# Designing a minibinder for a fungal ACB domain

Our target was an ACB domain-containing protein from Basidiomycota, a member of the acyl-CoA-binding family. Its site combined helices and loops, with aromatic side chains lying close to glutamines and lysines.

Target sequence: MSNIKAQFDKAVQIVKELPAEGPLKPTQDDQLLFYGYFKQANEGDNTTTRPGAFDFKGKYKWDAWKKLEGTSKEEAMAKYVELLKSKLEAAGDETSKAKLAELEAAGAA

Starting binder, 84 residues: SREKARFRREYEAFRRKVEASPDAELRRRAAPLFARLDRVLAKAGRLSLAEFRRQTGAILAILGPIYIDRMTKAYPGFLLIDDQ

Co-folded model of the target and the binder:
Amino acid sequence: MSNIKAQFDKAVQIVKELPAEGPLKPTQDDQLLFYGYFKQANEGDNTTTRPGAFDFKGKYKWDAWKKLEGTSKEEAMAKYVELLKSKLEAAGDETSKAKLAELEAAGAA
Amino acid sequence: SREKARFRREYEAFRRKVEASPDAELRRRAAPLFARLDRVLAKAGRLSLAEFRRQTGAILAILGPIYIDRMTKAYPGFLLIDDQ
């Protein structure tokens, strides 16, 4: 397991656990960025058909993934981790510091 | 056209879903946009495909953000998780 892969897997877990309220509550833009990086990291470039006219969730998610076309899987993993780190650093509270420590520990080999 | 017919079917399915929603604010904000879509659809046979796309696209550009706002408020993480 590479350091970036392990760190990415931990980051995905942390993002899934982000609170519904408070400084770590993900915005819609944050959610779409995390989703796009997640898909690019796991599946590479988006080669699927854009969803239908009224599938707004699907269209926004599809666009968030499609705009990352050409990004390597490893770069997408790094971008996901970087985004999470920036959110945790900006929040700066004790919970965020603990999550940052977990993320750094996952990447240490 | 096949595109216009498909749009009508998708619209009716989406409209039914919204009108059945317990989210009164979603229903309230969507209703005038559904009325606008109904008017475009009533004249769809007289519109070129390009005009149809432009007029429906303008309405969907307003409706989409409303729908996403309501869904992310009701379901934290609505946009994050890809349920396989």
């Amino acid at each position: 397991m590479s350091n970036i892969k392990a760190q990415f897997d931990k980051a995905v877990q942390i993002v899934k656990e982000l609170p519904a309220e408070g400084p770590l509550k993900p915005t819609q833009d944050d959610q779409l960025l995390f989703y796009g990086y997640f898909k690019q990291a796991n599946e590479g470039d988006n080669t699927t058909t854009r969803p239908g006219a009224f599938d707004f969730k699907g269209k926004y998610k599809w666009d968030a993934w499609k705009k990352l076309e050409g990004t390597s899987k490893e770069e997408a993993m790094a971008k996901y981790v970087e985004l999470l780190k920036s959110k945790l650093e900006a929040a700066g509270d004790e919970t965020s510091k603990a999550k940052l420590a977990e993320l750094e520990a996952a990447g240490a080999a | 056209s096949r595109e216009k017919a498909r749009f009508r079917r998708e619209y009716e399915a989406f409209r039914r879903k919204v009108e059945a929603s317990p989210d009164a604010e979603l229903r309230r904000r969507a209703a005038p946009l559904f009325a606008r879509l109904d008017r475009v659809l009533a004249k769809a046979g007289r519109l070129s495909l390009a005009e149809f796309r432009r007029q429906t696209g303008a309405i969907l550009a307003i409706l989409g953000p409303i729908y996403i706002d309501r869904m992310t408020k009701a379901y934290p993480g609505f946009l994050l998780i890809d349920d396989q």

The binder's three helices gathered around target A53, F54 and F56. Its third helix continued past target K57, Y60 and Q28, and its tail reached target Q31, L32 and F34. All structures and binding outcomes here were predictions, with no experiments behind them. Each mutant was built on, and compared with, the best design so far, which I'll call the working design.

## L37Y/I68L

Let's talk about L37Y/I68L. Binder L37, in the second helix, touched target F54, while I68, in the third, rested against target F56, K57 and Y60. The pair hurt predicted binding.

The tyrosine still reached target F54, but L68 kept only target Y60, and binder E10 lost its hydrogen bond to the target's A53 backbone. Leucine's different branching may have fitted less well, though either edit could have been responsible.

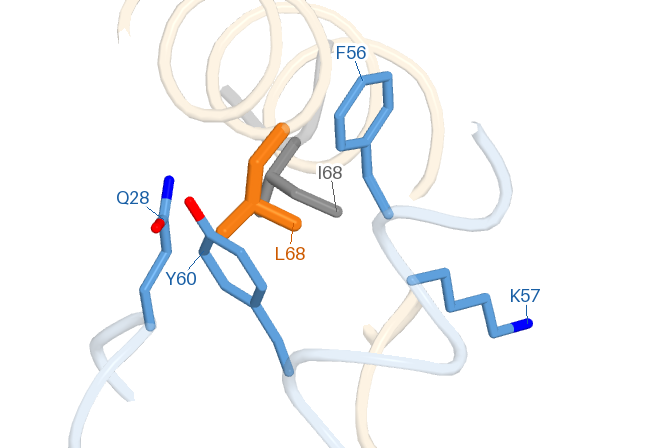
I68L beside target Q28, F56, K57 and Y60, with the old side chain gray, the new one orange and target residues blue. In every panel, a dashed line is a polar contact in that particular model; some don't hold up in repeat predictions, and the text doesn't count them.

## I68D/L80Q

This mutant put a charge in place of binder I68 and replaced L80, a tail residue touching target Q31 and F34. Binding dropped, according to the model.

D68 hydrogen-bonded to target Y60 but left target F56 and K57. The tail rearranged, with Q80's backbone bonding to target K57. The new polar contacts probably did not repay the lost hydrophobic packing.

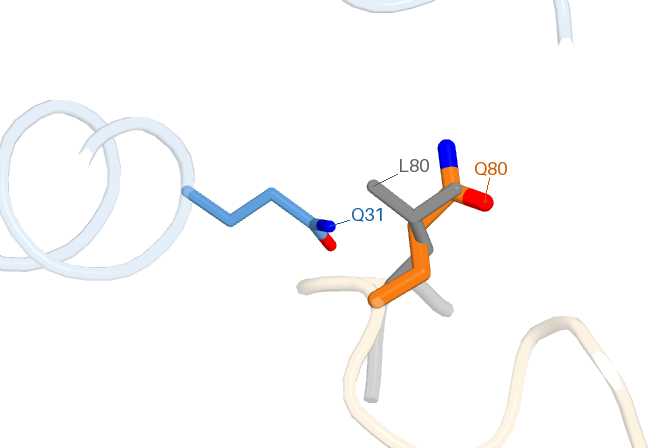
L80Q near target Q31, with the old binder laid onto the new pose.

## L60Y/L79A

Binder L60, in the third helix, met target A53, F54 and F56; L79, in the tail, met target Q28, Q31 and L32. With L60Y/L79A, predicted affinity was far lower than the working design's.

The binder could no longer be placed reliably, so there were no contacts to read. Crowding one anchor while trimming another was a plausible cause.

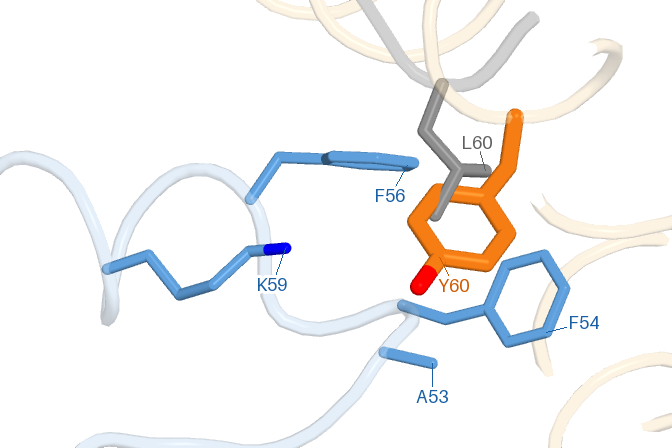
Binder edit L60Y with target A53, F54, F56 and K59.

## F14Y/G77A

Binder F14, in the first helix, lay against target F54 and F56, and G77, in the tail, grazed target Q31. Against the working design, F14Y/G77A was predicted to leave binding about unchanged.

Y14 kept both aromatic partners, suggesting that the ring could carry a hydroxyl. A77 made no lasting contact.

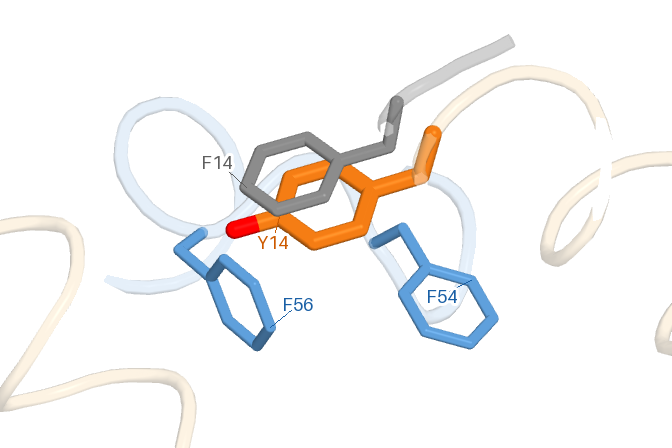
F14Y with target F54 and F56.

## Y11F/R29Q

Binder Y11, also in the first helix, touched target F54, whereas R29, in the second, had no regular partner. In the model, the binder bearing Y11F/R29Q performed like the working design.

F11 still met target F54 and Q29 stayed uninvolved, so the tyrosine's hydroxyl appeared dispensable.

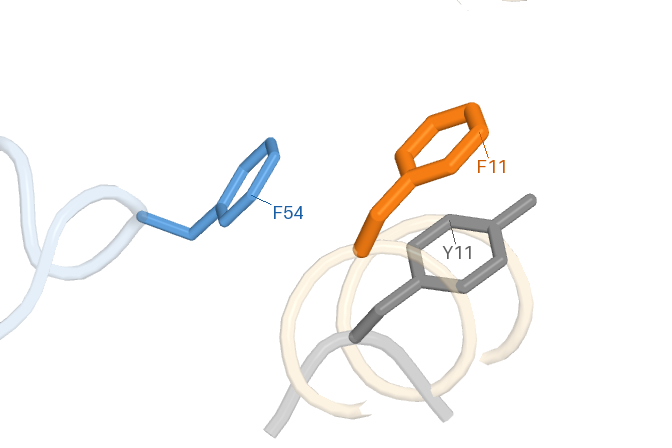
Y11F beside target F54.

## T72S/I81S

Now consider T72S/I81S. Binder T72, in the third helix, leaned on target Q28 and hydrogen-bonded to it, while I81, in the tail, had no settled contact. Predicted binding hardly changed.

S72 only brushed target Q28, but S81 gained a hydrogen bond to target K57 and binder L80 reached target Y35. Losses and gains may have cancelled.

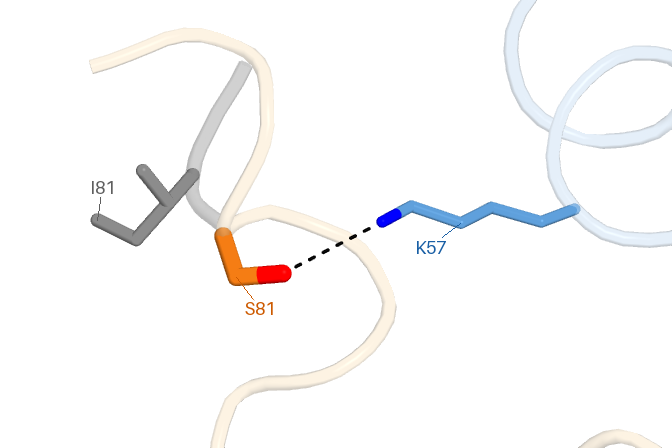
I81S near target K57, with the old binder laid onto the new pose.

## V18M/P65R

Binder V18, in the first helix, made no consistent contact, and P65, in the third, just skimmed target Y60. When V18M/P65R was tried, modelled binding rose, and this mutant became the working design.

R65 and binder D69 both formed hydrogen bonds to target Q28, although binder E10's bond to target A53 dropped out. M18 stayed off the interface. Replacing proline may have steadied the helix as well as adding a long polar side chain, but neither edit was tested alone.

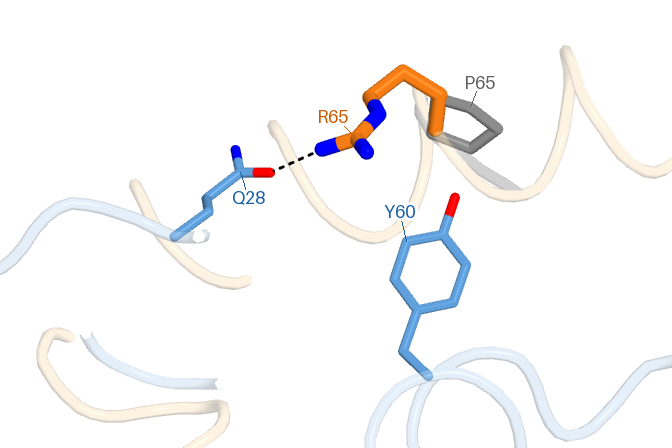
P65R with target Q28 and Y60.

## I68V/I81N

Here binder I68, against target F56, K57 and Y60, was shortened by one carbon, and the unengaged I81 became asparagine. Computed affinity came out higher than the working design's, and both edits were carried forward.

V68 touched target Q28, F56 and Y60, while N81 settled against target Y35 and F38. Unlike leucine or aspartate, valine preserved isoleucine's branching near the backbone, which may have maintained the fit as the tail gained ground.

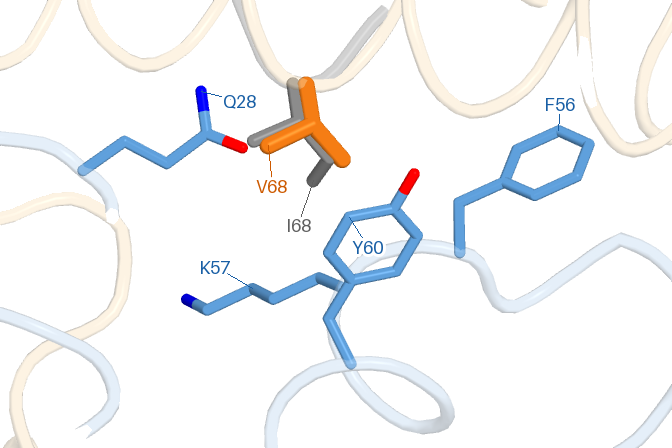
I68V among target Q28, F56, K57 and Y60.

## F14P/L63Q

Binder F14 spanned target F54 and F56, and L63, in the third helix, also covered target F56. Against the working design, F14P/L63Q was predicted to make a far poorer binder.

The pose shifted. P14 lost target F56, though Q63 kept it, and binder F7, L37 and L60 each lost a contact with target A53 or F54. Proline likely disturbed the first helix, while glutamine brought polarity to a greasy patch.

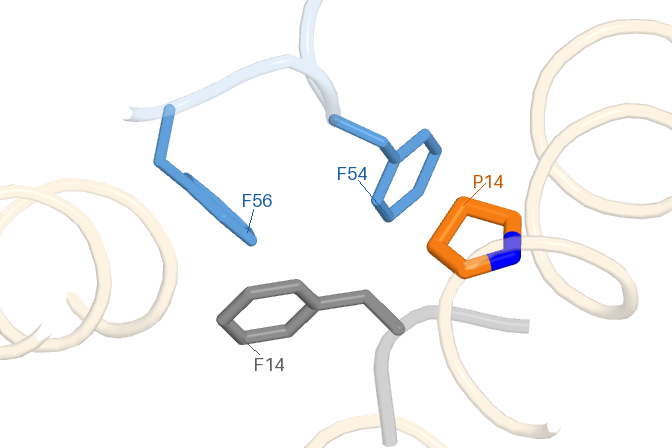
F14P with target F54 and F56.

## E10Q/L60F

Binder E10, in the first helix, touched target F54, and its hydrogen bond to target A53 came and went between models. Binder L60 sat against target A53, F54 and F56. The binder bearing E10Q/L60F fell far below the working design in the prediction.

Q10 lacked the hydrogen bond. F60 kept leucine's partners, but binder F7 lost target A53 and binder L37 lost target F54. As with tyrosine earlier, a ring at this position may have been too bulky.

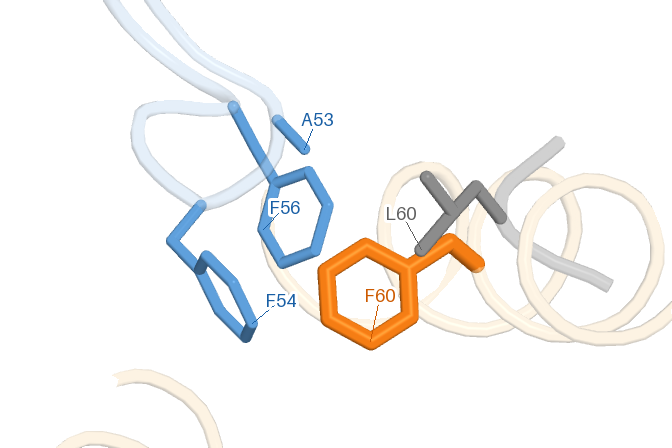
L60F with target A53, F54 and F56.

## Y11I/L79F

Let's turn to Y11I/L79F. Binder Y11 bordered target F54, and L79 lay among target Q28, Q31 and L32. The edits made little difference to predicted binding.

I11 retained its partner, and F79 added target K57, Y60 and K61. However, binder L37, L60 and N81 each lost a contact, perhaps offsetting the larger ring's reach.

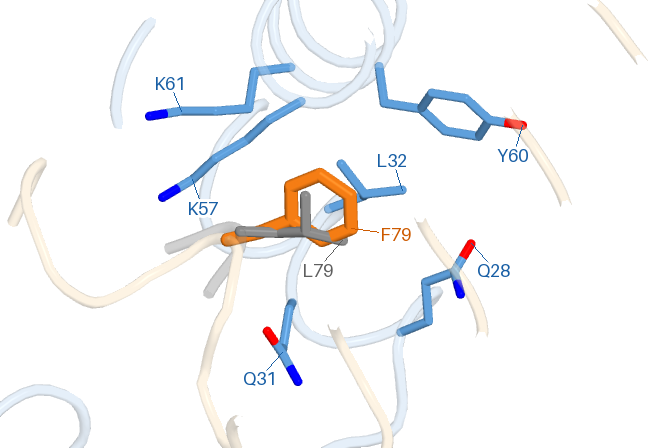
L79F among target Q28, Q31, L32, K57, Y60 and K61.

## E10H/L79M

This mutant changed binder E10, beside target A53 and F54, and L79, beside target Q28, Q31 and L32. Binding fell, by the model's estimate.

H10 touched target F54 without bonding to target A53. M79 gave up target Q28 while reaching target K57 and K61, and binder L37 and N81 lost target F54 and Y35, respectively. Both ends of the interface may have loosened.

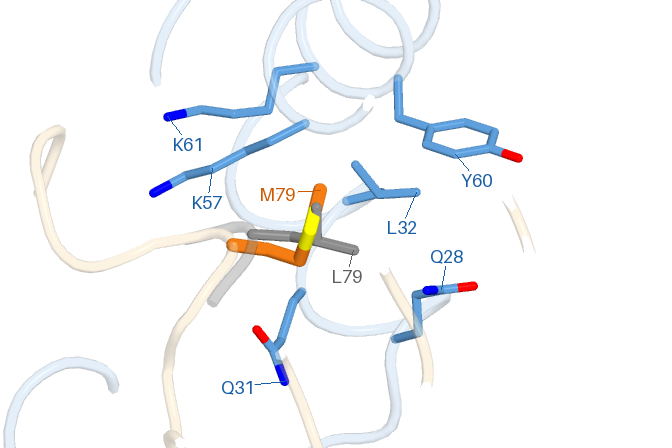
L79M among target Q28, Q31, L32, K57, Y60 and K61.

## G64E/P76G

Binder G64, in the third helix, lightly touched target F56 and Y60, and P76, in the tail, rested on target A20. The predicted affinity of G64E/P76G was far below the working design's.

E64 pressed against both rings and hydrogen-bonded to target Y60, while G76 left target A20. The tail gained some contacts but lost those with target Y35 and F38. Glycine may have allowed the helix a close approach, and proline may have kept the tail organized.

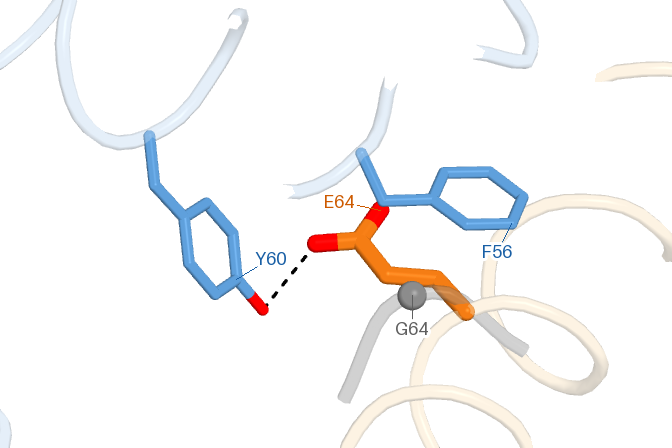
G64E beside target F56 and Y60.

## E10I/Q84R

Binder E10 adjoined target A53 and F54, while the terminal Q84 touched target F38 and hydrogen-bonded to target Y80. Relative to the working design, E10I/Q84R was predicted to give a poorer binder.

I10 kept only target F54. R84 met target V12 and F38, but lost the hydrogen bond and brought its positive charge near target K16. Repulsion may have contributed.

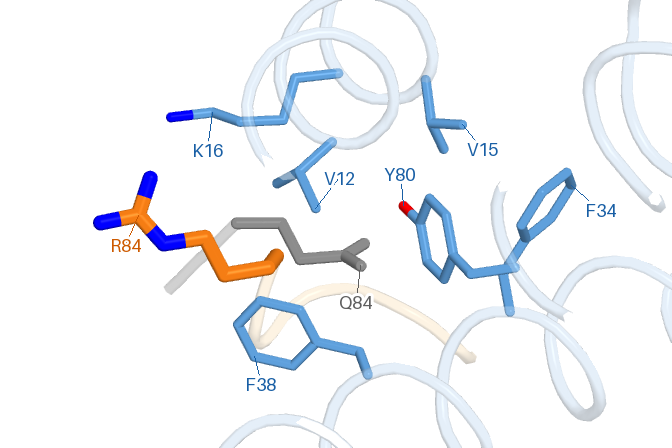
Q84R with target V12, V15, K16, F34, F38 and Y80.

## F14I/D82S

Binder F14 bridged target F54 and F56, and D82, in the tail, made glancing contact with target K57. The binder bearing F14I/D82S greatly underperformed the working design in the model.

I14 lost target F56, and S82 merely brushed target K57 and K61. Tyrosine had kept both aromatic partners where proline and isoleucine did not, suggesting that position 14 needed a ring. Removing a negative charge near the lysines could also have mattered.

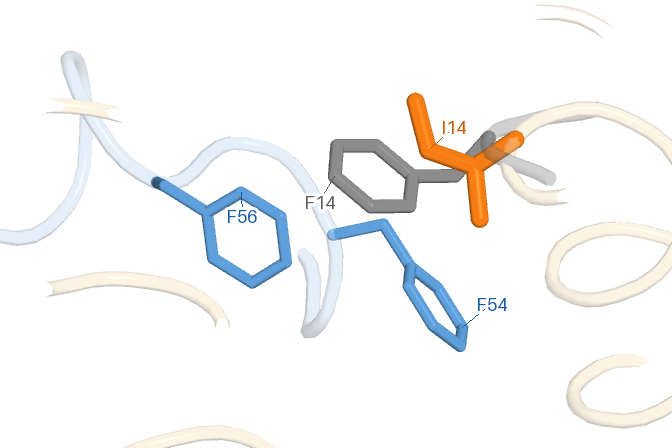
F14I with target F54 and F56.

## L63F/D69P

Let's look at L63F/D69P, both in the third helix. Binder L63 covered target F56, while D69 by now only grazed target Q28. The pair weakened predicted binding.

Both new residues kept those contacts, and only binder L37's contact with target F54 disappeared, so the contacts explained little. Proline may have strained the helix.

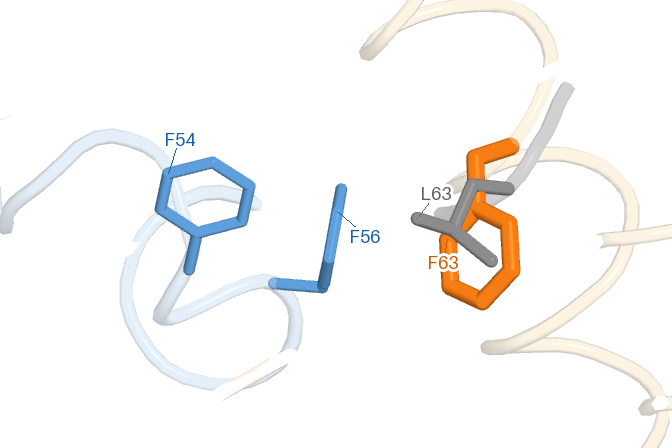
L63F with target F54 and F56.

## V68I/G77N

Binder V68 touched target Q28, F56 and Y60, and G77 skimmed target Q31. With V68I/G77N, binding rose, according to the model, and both edits were kept.

The restored I68 exchanged target Q28 for target K57, and binder T72 again leaned on target Q28. N77 lightly touched target L18, P19, A20, P26 and Q31, possibly helping to seat the tail against the target's loop. The two contributions could not be separated.

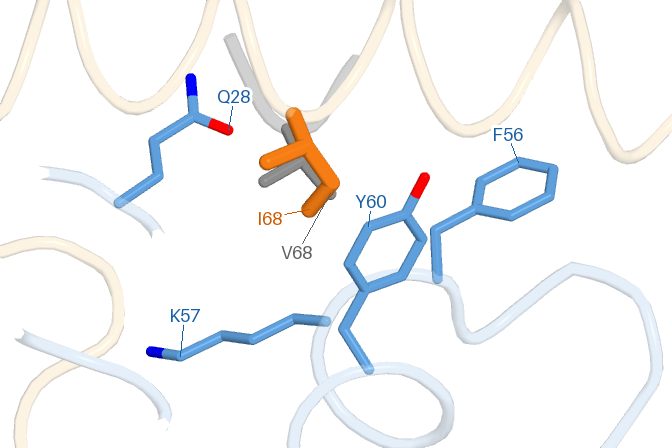
V68I among target Q28, F56, K57 and Y60.

## What this target wanted

That last mutant was the best overall, with a confident modelled interface and far better predicted binding than the start. Its net edits were V18M/P65R/G77N/I81N.

Final sequence: SREKARFRREYEAFRRKMEASPDAELRRRAAPLFARLDRVLAKAGRLSLAEFRRQTGAILAILGRIYIDRMTKAYPNFLLNDDQ

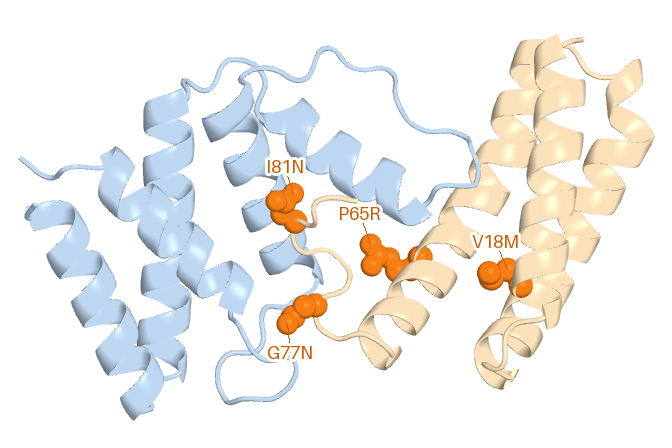
The whole final complex, with the target pale blue, the binder pale orange and side chains that differ from the start as orange spheres.

The predictions favored a close hydrophobic fit around target F54 and F56, built from binder F7, Y11, F14, L37, L60, L63 and Y67. They pointed to an aromatic ring at binder position 14, leucines at 60 and 63, and isoleucine or valine at 68, while position 11 accepted other hydrophobic side chains.

Beyond that patch, they favored polar partners for target Q28, supplied by binder R65, D69 and T72. In the final tail, backbone hydrogen bonds held target Q31, the leucines at 79 and 80 covered target V15, L32 and F34, and binder N81 met target Y35 and F38. Binder D82 formed salt bridges with target K57 and K61.

Because edits came in pairs, the warnings remained inferences. The predictions argued against new prolines in the binder's helices, rings at position 60, charge at 64 or 68, replacing E10, and positive charge near target K16. An added hydrogen bond was no guarantee of better predicted binding when established packing was lost along the way.